# A helical minibinder on a TNase-like domain

The binder covered one face of a helix, together with neighboring loops, on a TNase-like domain-containing protein from Pseudomonadota. This surface mixed nonpolar side chains with acidic and basic ones.

Target sequence: MRKILATLLLFLASWCQAEIIHGVVIAVVDGDTITVLDAAHVQHRIRLAGIDAPEKRQAYGQRSKQSLSELVFNHAVEVHTYKRDRYGREIGKVLHNGQDVNLEQIRRGMAWFYRQYERELTKEDRMLYDASEASARLDRVGLWRDELPAPPWEFRHLKQ

Starting minibinder: MKKLLRRVKEAVKWLRDLAERNKDFPLAPKIVYNIFAKQARTLLKKAAKMPDGKENVKEVAKTLKKNLKKYFPEYPDLVKKMLKAVDKEEKKLL

The two are predicted to dock like this:
Amino acid sequence: MRKILATLLLFLASWCQAEIIHGVVIAVVDGDTITVLDAAHVQHRIRLAGIDAPEKRQAYGQRSKQSLSELVFNHAVEVHTYKRDRYGREIGKVLHNGQDVNLEQIRRGMAWFYRQYERELTKEDRMLYDASEASARLDRVGLWRDELPAPPWEFRHLKQ
Amino acid sequence: MKKLLRRVKEAVKWLRDLAERNKDFPLAPKIVYNIFAKQARTLLKKAAKMPDGKENVKEVAKTLKKNLKKYFPEYPDLVKKMLKAVDKEEKKLL
């Protein structure tokens, strides 16, 4: 009995970590955070996995928010969640019409690949996000039009 | 021209770093090549639009090839493909 129960608990824990949220984006908080309303009328706060967008008061902060809004606001999305952070946000990949929205923010130069947390991504997504950031940087799109853009994680520390 | 040649060096170094960070992925050389080929086309087209465009195209192509050999020595097969891509794009503009 104990071994069967332990096996069932591990199986259930694995299932809970692989949740897909279906809903409509009812708010875009910033360039990497949205609110999704599901069919049960539950609001989910979503943090886009693997990216870090400029802060609201940082250069490109408002443009990054606007870019994400153009991509997803008022649209149905799938969110492939990985975990919940300490602030209660679901960390996940947002899909709209099969397109990876997290990756598109990188391609547009509206967010950075967040290498510090790359272990939350599949190995394929790590390569895709890394390469897409490199391409955006070399093409000088979005935030990469600035010669020395400050990463958001450094900007947050400089405000101390 | 100084800014364009600086971009050449930066692009090659950045793509070398991308290749190193992703050396465990079998598809990484193909992805790096594709980004390089697009970037080489962009830089050579910019050179062509400047005064004395054909001379500038030749200089950017020469600088691309020099930096590939300097910064990508660990990737001889990739460098060979990249050098061919530079020659192909240069021919289109001369």
């Amino acid at each position: 009995m104990r071994k069967i129960l332990a096996t069932l608990l591990l199986f259930l824990a694995s299932w809970c970590q692989a949740e897909i949220i279906h809903g409509v984006v009812i708010a875009v908080v910033d360039g990497d955070t949205i609110t999704v309303l599901d069919a049960a009328h539950v609001q989910h706060r979503i943090r886009l996995a693997g990216i870090d967008a400029p802060e609201k008061r940082q250069a490109y902060g408002q443009r990054s928010k606007q870019s994400l809004s153009e991509l997803v606001f008022n649209h149905a999305v799938e969110v492939h969640t990985y975990k919940r952070d300490r602030y209660g946000r679901e960390i996940g990949k947002v899909l709209h019409n099969g397109q990876d929205v997290n990756l598109e923010q990188i391609r547009r130069g509206m967010a950075w690949f967040y290498r510090q947390y790359e272990r939350e991504l599949t190995k394929e997504d790590r390569m895709l996000y890394d390469a897409s950031e490199a391409s955006a940087r070399l093409d000088r799109v979005g935030l990469w039009r600035d010669e020395l853009p400050a990463p958001p994680w450094e900007f947050r520390h400089l405000k101390q | 021209m100084k800014k364009l040649l600086r971009r050449v060096k930066e692009a090659v170094k950045w793509l070398r770093d991308l290749a190193e960070r992703n050396k465990d992925f079998p598809l990484a050389p193909k992805i790096v090549y594709n980004i390089f080929a697009k970037q080489a086309r962009t830089l050579l087209k910019k050179a062509a639009k400047m005064p004395d465009g054909k001379e500038n195209v030749k200089e950017v192509a020469k600088t691309l090839k020099k930096n590939l050999k300097k910064y990508f020595p660990e990737y001889p097969d990739l460098v060979k493909k990249m050098l061919k891509a530079v020659d192909k794009e240069e021919k289109k503009l001369l």

The 94-residue binder approached through its first two helices and the loop between them. Every replacement was in the binder, and every residue numbered above 100 belongs to the target. All structures and outcomes were computed, and none was confirmed by experiment. Each trial was built on, and compared with, the best design so far, called the baseline.

## The paired helices

Trial 1 introduced Asn22Met/Gln39Trp. Asn22, in helix 1, had touched Met127 and hydrogen-bonded to Asp130, while Gln39, in helix 2, lay against Leu138. The variant ranked lower. Both new side chains kept the packing, but methionine could not supply the hydrogen bond, a plausible part of the cost.

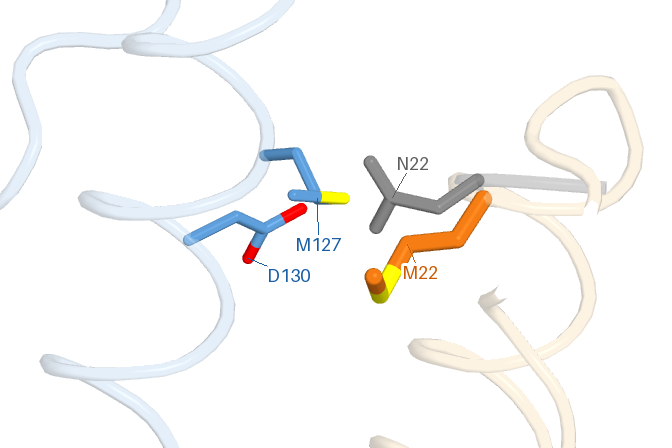
Asn22Met beside Met127 and Asp130, with the old side chain gray, the new one orange and target residues blue. In every panel, a dashed line is a polar contact in that particular model; some don't hold up in repeat predictions, and the text doesn't count them.

Trial 2, Leu15Val/Ile35Thr, altered the helix 1 leucine that met Leu138 and the helix 2 isoleucine that covered Ala131 and Ser135. The calculation strongly disfavored it and found no reliable binding arrangement. Smaller side chains, one of them polar, may have left the nonpolar center underfilled.

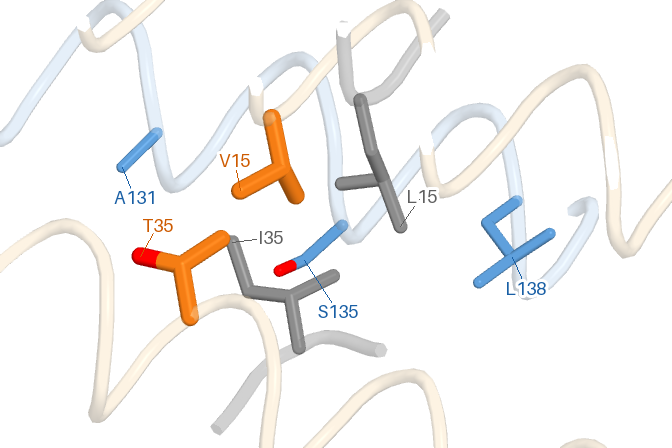
Leu15Val/Ile35Thr with the target's Ala131, Ser135 and Leu138.

In trial 3, Ile31Val/Gln39Lys changed the helix 2 contacts with Met127 and Leu138, respectively. Predicted binding was greatly reduced. Yet Val31 still reached Met127, and Lys39 added a salt bridge to Asp139 and a hydrogen bond to the Leu138 backbone. These contacts did not explain the decline.

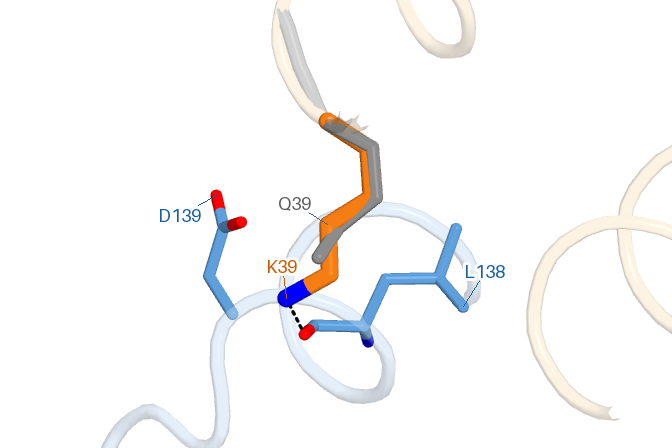
Gln39Lys near the target's Leu138 and Asp139.

Trial 4 tested Arg7Ser/Arg21Asp in helix 1. Arg7 had rested against the like-charged Arg140, and Arg21 had formed a salt bridge with Asp130, close to Arg115. The predicted effect was strongly negative, and the binder's placement became uncertain. An aspartate facing Asp130 could have turned attraction into repulsion.

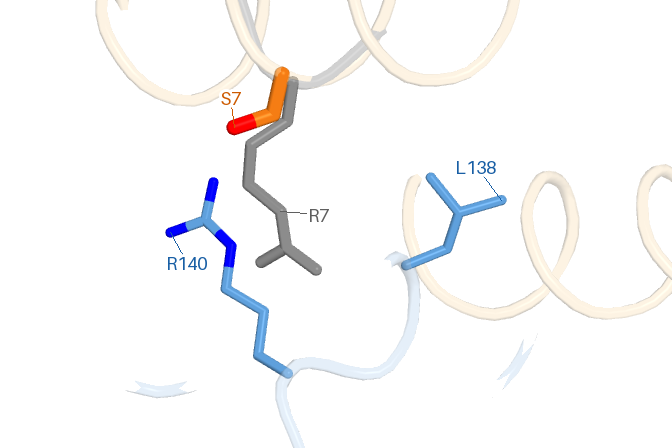
Arg7Ser, overlaid on the earlier pose, with Leu138 and Arg140.

## The connecting loop and its neighbors

Trial 5 combined Ala28Trp/Ile35Val in helix 2, where Ala28 had touched Met127 and Ile35 had spanned Ala131 and Ser135. The design ranked far lower, with no dependable model of the complex. Crowding by tryptophan or a gap left by valine could have been responsible.

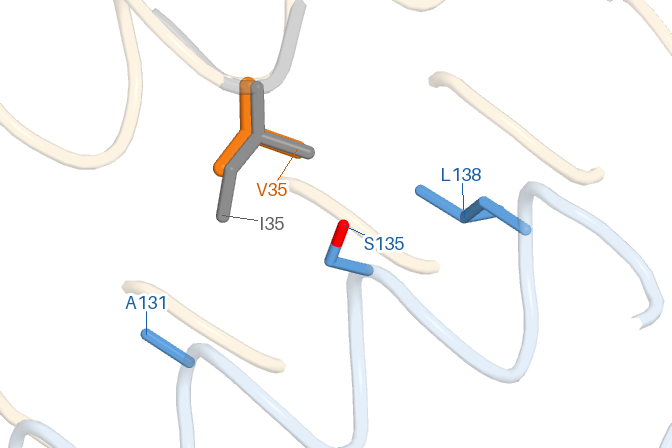
Ile35Val, overlaid on the earlier pose, with Ala131, Ser135 and Leu138.

Leu18, in helix 1, lay over Asp130 and Ala131, and Phe25, in the loop, leaned on Met127. Trial 6 replaced them with Leu18His/Phe25Trp. The modelled interface deteriorated sharply, leaving no trustworthy pose. Histidine's polar ring or tryptophan's bulk may have fitted this close-packed region poorly.

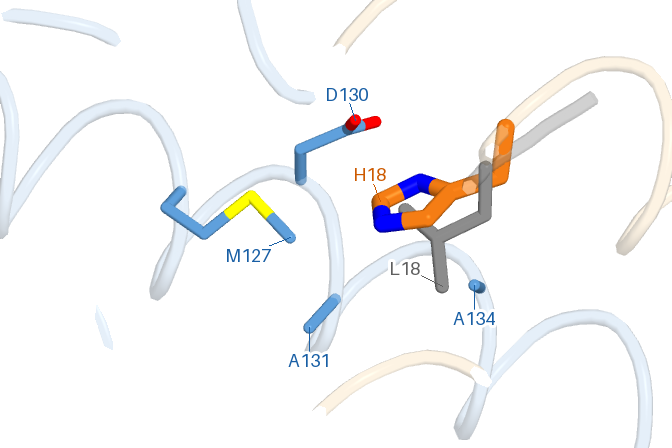
Leu18His among the target's Met127, Asp130, Ala131 and Ala134.

Trial 7, Leu15Tyr/Phe25Met, changed the side chains that packed against Leu138 and Met127, respectively. It was heavily disfavored by the calculation, which could not place the binder with confidence. Tyrosine may have been too large for leucine's space, or flexible methionine a poor substitute for a flat ring.

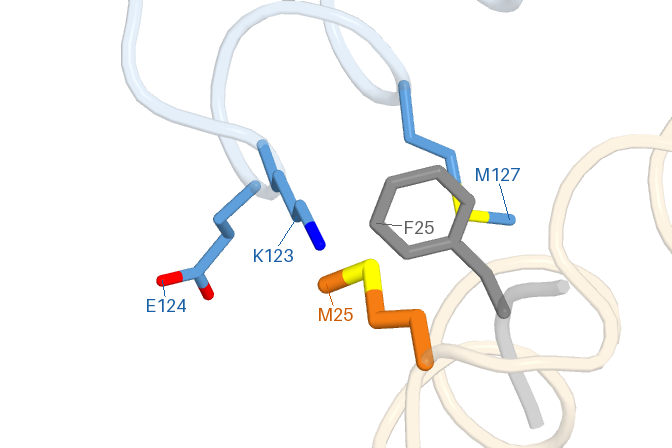
Phe25Met near the target's Lys123, Glu124 and Met127.

## The two ends of the target helix

Trial 8 introduced Ala11Thr/Lys38Arg. Ala11, in helix 1, had only grazed Leu138, and Lys38, in helix 2, had paired with Asp139. Predicted binding was reduced. Thr11 nevertheless packed against Leu138, and Arg38 kept the salt bridge while adding a hydrogen bond to Ser135. The contacts offered no clear cause, though threonine generally suits a helix less well than alanine.

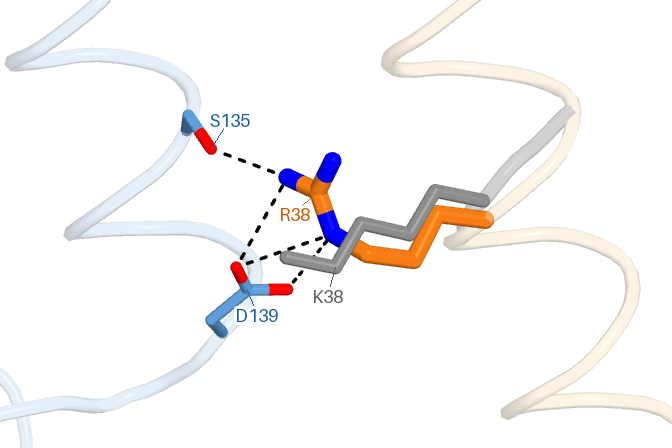
Lys38Arg with the target's Ser135 and Asp139.

Trial 9 joined Asn22Tyr/Tyr75Phe. Asn22 had contacted Met127 and Asp130, whereas Tyr75, in another loop, had no stable contact with the target. The modelled interface improved, and this design became the baseline. Tyr22 packed along Arg126, Met127 and Asp130, kept the hydrogen bond to Asp130 and added one to the Arg126 backbone. Phe75 stayed out of contact. A broad ring with a polar tip probably suited this mixed surface, although neither replacement was tested alone.

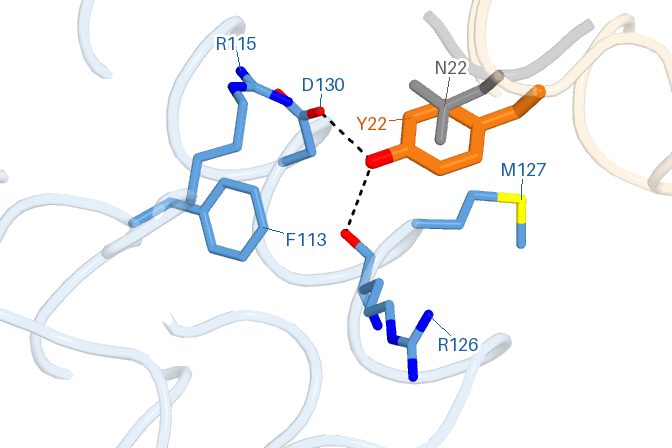
Asn22Tyr amid the target's Phe113, Arg115, Arg126, Met127 and Asp130.

In trial 10, Thr42Lys/Lys84Glu altered residues in helices 2 and 4 that had made no lasting target contact. Predicted binding was essentially unchanged, so the baseline stood. Lys42 formed a salt bridge with Asp139, and Glu84 remained uninvolved. Lys38 already paired with that aspartate, so a second partner may have had little to add.

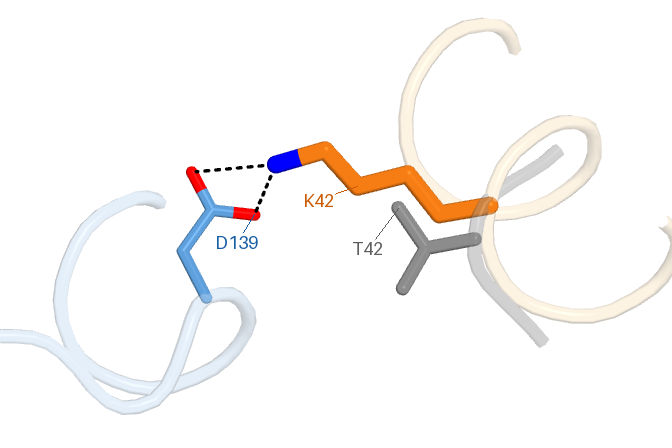
Thr42Lys beside the target's Asp139.

Trial 11, Glu10Arg/Leu15Lys, replaced the helix 1 glutamate that paired with Arg140 and the leucine that packed against Leu138. The variant ranked much lower. Arg10 lay against Leu138 without the salt bridge, Lys15 merely brushed Ser135, and neighboring contacts shifted. Losing an ion pair while putting charge into a nonpolar patch was a likely explanation.

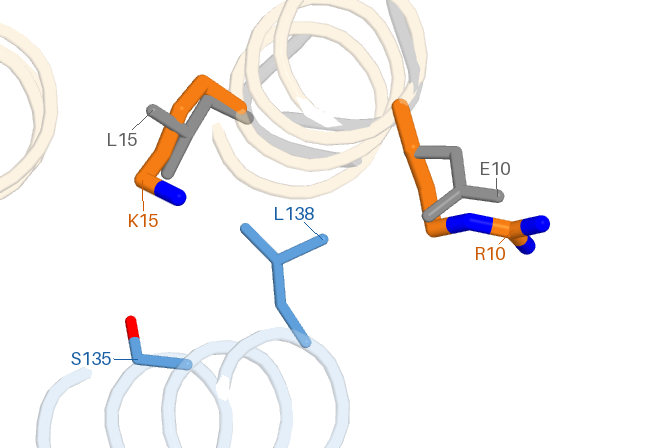
Glu10Arg/Leu15Lys with Ser135 and Leu138, the old binder overlaid on the new pose.

Trial 12 tested Arg7Glu/Ile35Val. In this baseline Arg7 hydrogen-bonded to the Leu138 backbone near Arg140, and Ile35 still covered Ala131 and Ser135. The predicted effect was strongly negative. Glu7 found no consistent partner despite the nearby arginine, Val35 scarcely reached Ala131, and Leu15 lost Leu138. Both shorter side chains seemed to lack the necessary reach.

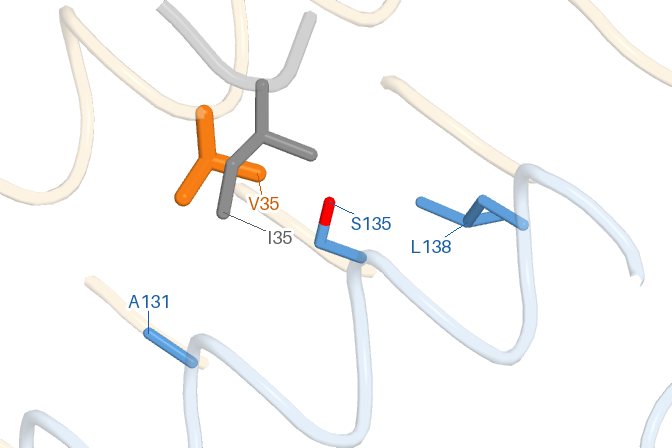
Ile35Val facing the target's Ala131, Ser135 and Leu138.

Trial 13 brought Glu10Asp/Tyr22Trp to the positions that engaged Arg140 and the patch from Arg126 to Asp130. The design ranked about level with the baseline, which was retained. Asp10 lost the salt bridge, while Trp22 preserved the packing and the Asp130 hydrogen bond but not the bond to the backbone. Those lost links may have been dispensable, unless the two replacements offset each other.

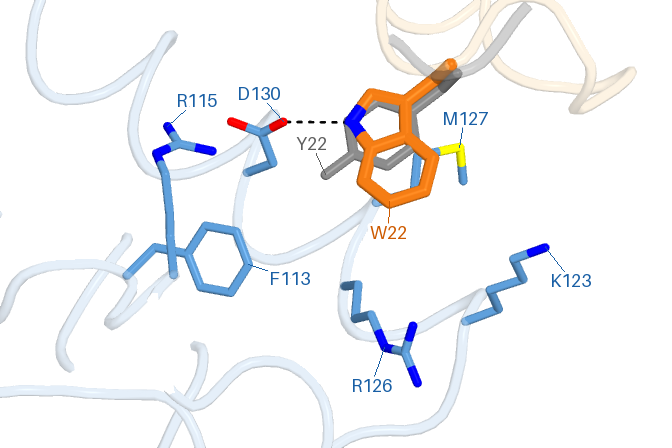
Tyr22Trp with the target's Phe113, Arg115, Lys123, Arg126, Met127 and Asp130.

## The face from Met127 to Leu138

Trial 14, Ile31Val/Gln39Gly, changed the isoleucine on Met127 and the glutamine that now both packed against Leu138 and hydrogen-bonded to its backbone. The modelled interface deteriorated greatly. Val31 only skimmed Met127 and Ala131, and Gly39 lost contact. Both variants containing Val31 had fared much worse, suggesting a need for isoleucine's extra carbon, but both had also altered Gln39.

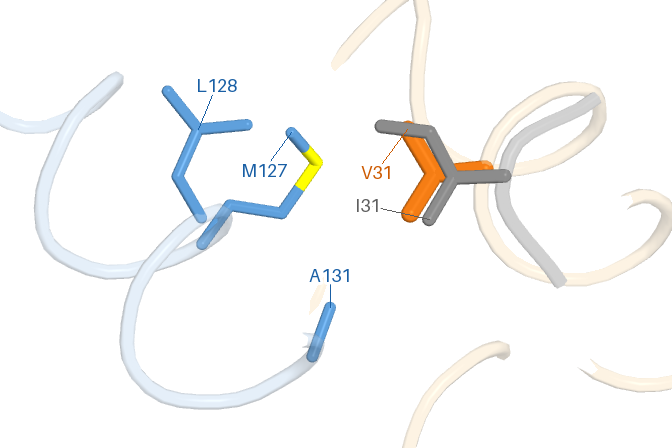
Ile31Val near the target's Met127, Leu128 and Ala131.

In trial 15, Phe25Asn/Gln39Arg replaced the loop ring, which now covered Lys123, Glu124 and Met127, and the glutamine beside Leu138. Predicted binding was sharply reduced, and no credible pose emerged. Small, polar asparagine probably could not cover the same surface, and arginine may have fitted poorly in glutamine's place.

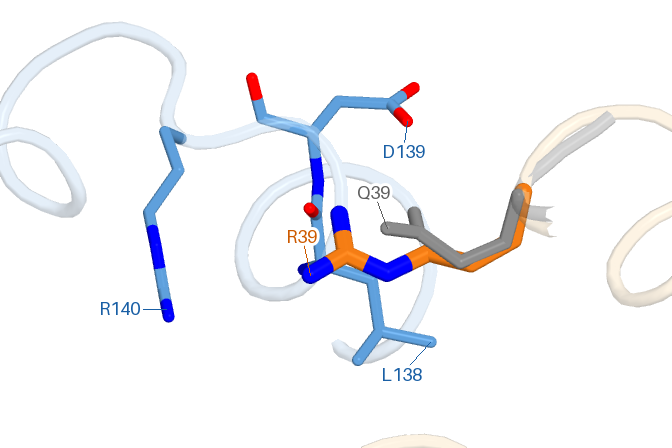
Gln39Arg, overlaid on the earlier pose, with Leu138, Asp139 and Arg140.

Trial 16 introduced Lys13Glu/Trp14Ile in helix 1. Lys13 had no regular target partner, and Trp14 rested on Arg137. The calculation favored the pair, making this the new baseline. Ile14 packed against Ala134, Arg137 and Leu138, and Glu10 gained contact with Leu138. The compact side chain perhaps let the helices sit more snugly, though Glu13, still out of contact, could have helped indirectly.

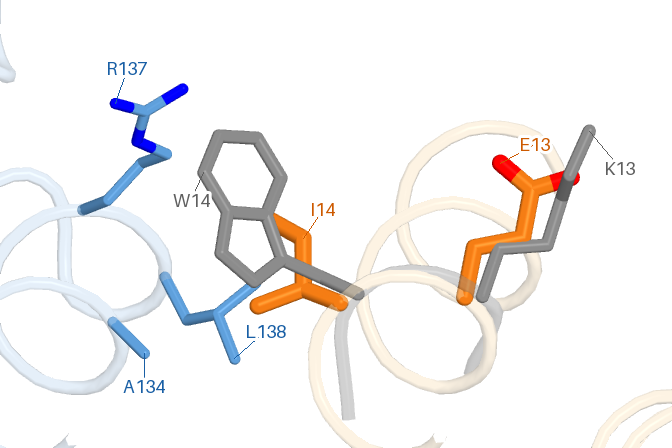
Lys13Glu/Trp14Ile with the target's Ala134, Arg137 and Leu138.

Trial 17 tested Leu18Trp/Arg21Gly. Leu18 had covered Asp130 and Ala131, while Arg21 lay against Arg115 and paired with Asp130. The variant ranked far lower. Trp18 extended its packing to Met127, but Gly21 no longer engaged the target. The lost salt bridge, glycine's tendency to weaken helices and crowding by tryptophan were all possible causes.

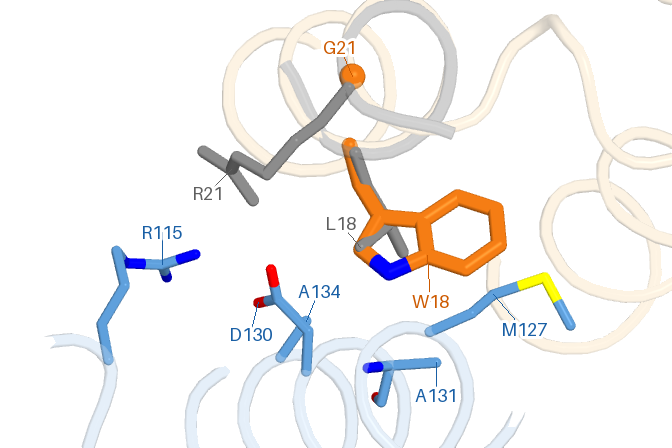
Leu18Trp/Arg21Gly with the target's Arg115, Met127, Asp130, Ala131 and Ala134.

## The interface as a whole

The best design came from trial 16 and carried Lys13Glu/Trp14Ile/Asn22Tyr/Tyr75Phe. It ranked far higher than the starting binder, and its interface was predicted with confidence.

Final sequence: MKKLLRRVKEAVEILRDLAERYKDFPLAPKIVYNIFAKQARTLLKKAAKMPDGKENVKEVAKTLKKNLKKYFPEFPDLVKKMLKAVDKEEKKLL

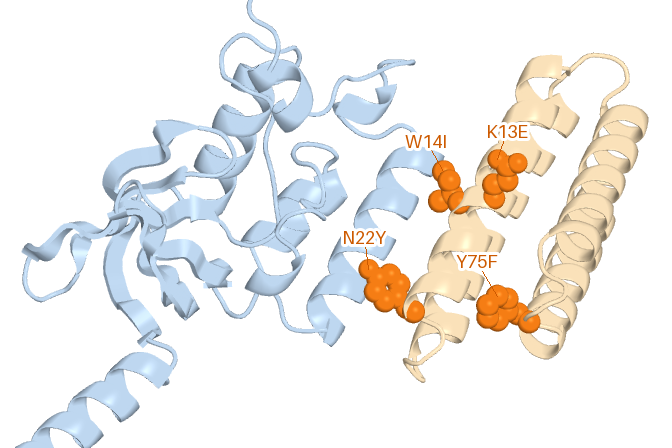
The final complex, with the target pale blue, the binder pale orange and the side chains that differ from the start as orange spheres.

The predictions favored closely fitted nonpolar side chains along the target helix: Ile14 and Leu15 around Leu138, Leu18 and Ile35 over Ala131, and Phe25 and Ile31 on Met127. At binder position 22 they favored an aromatic ring able to hydrogen-bond to Asp130, with tyrosine carried forward and tryptophan apparently tolerated. Around this center, the preferred designs kept Arg21 paired with Asp130, Lys38 paired with Asp139, and Arg7 and Gln39 beside Leu138. The salt bridge from Glu10 to Arg140 appeared less essential.

Because replacements always came in pairs, these preferences remained inferences. The calculations argued against shortening Ile31 or Ile35, changing the size or polarity of Leu15, Leu18 or Phe25, and giving up Arg7, Arg21 or Gln39. Extra polar contacts around Asp139 brought no predicted gain in any variant that made them.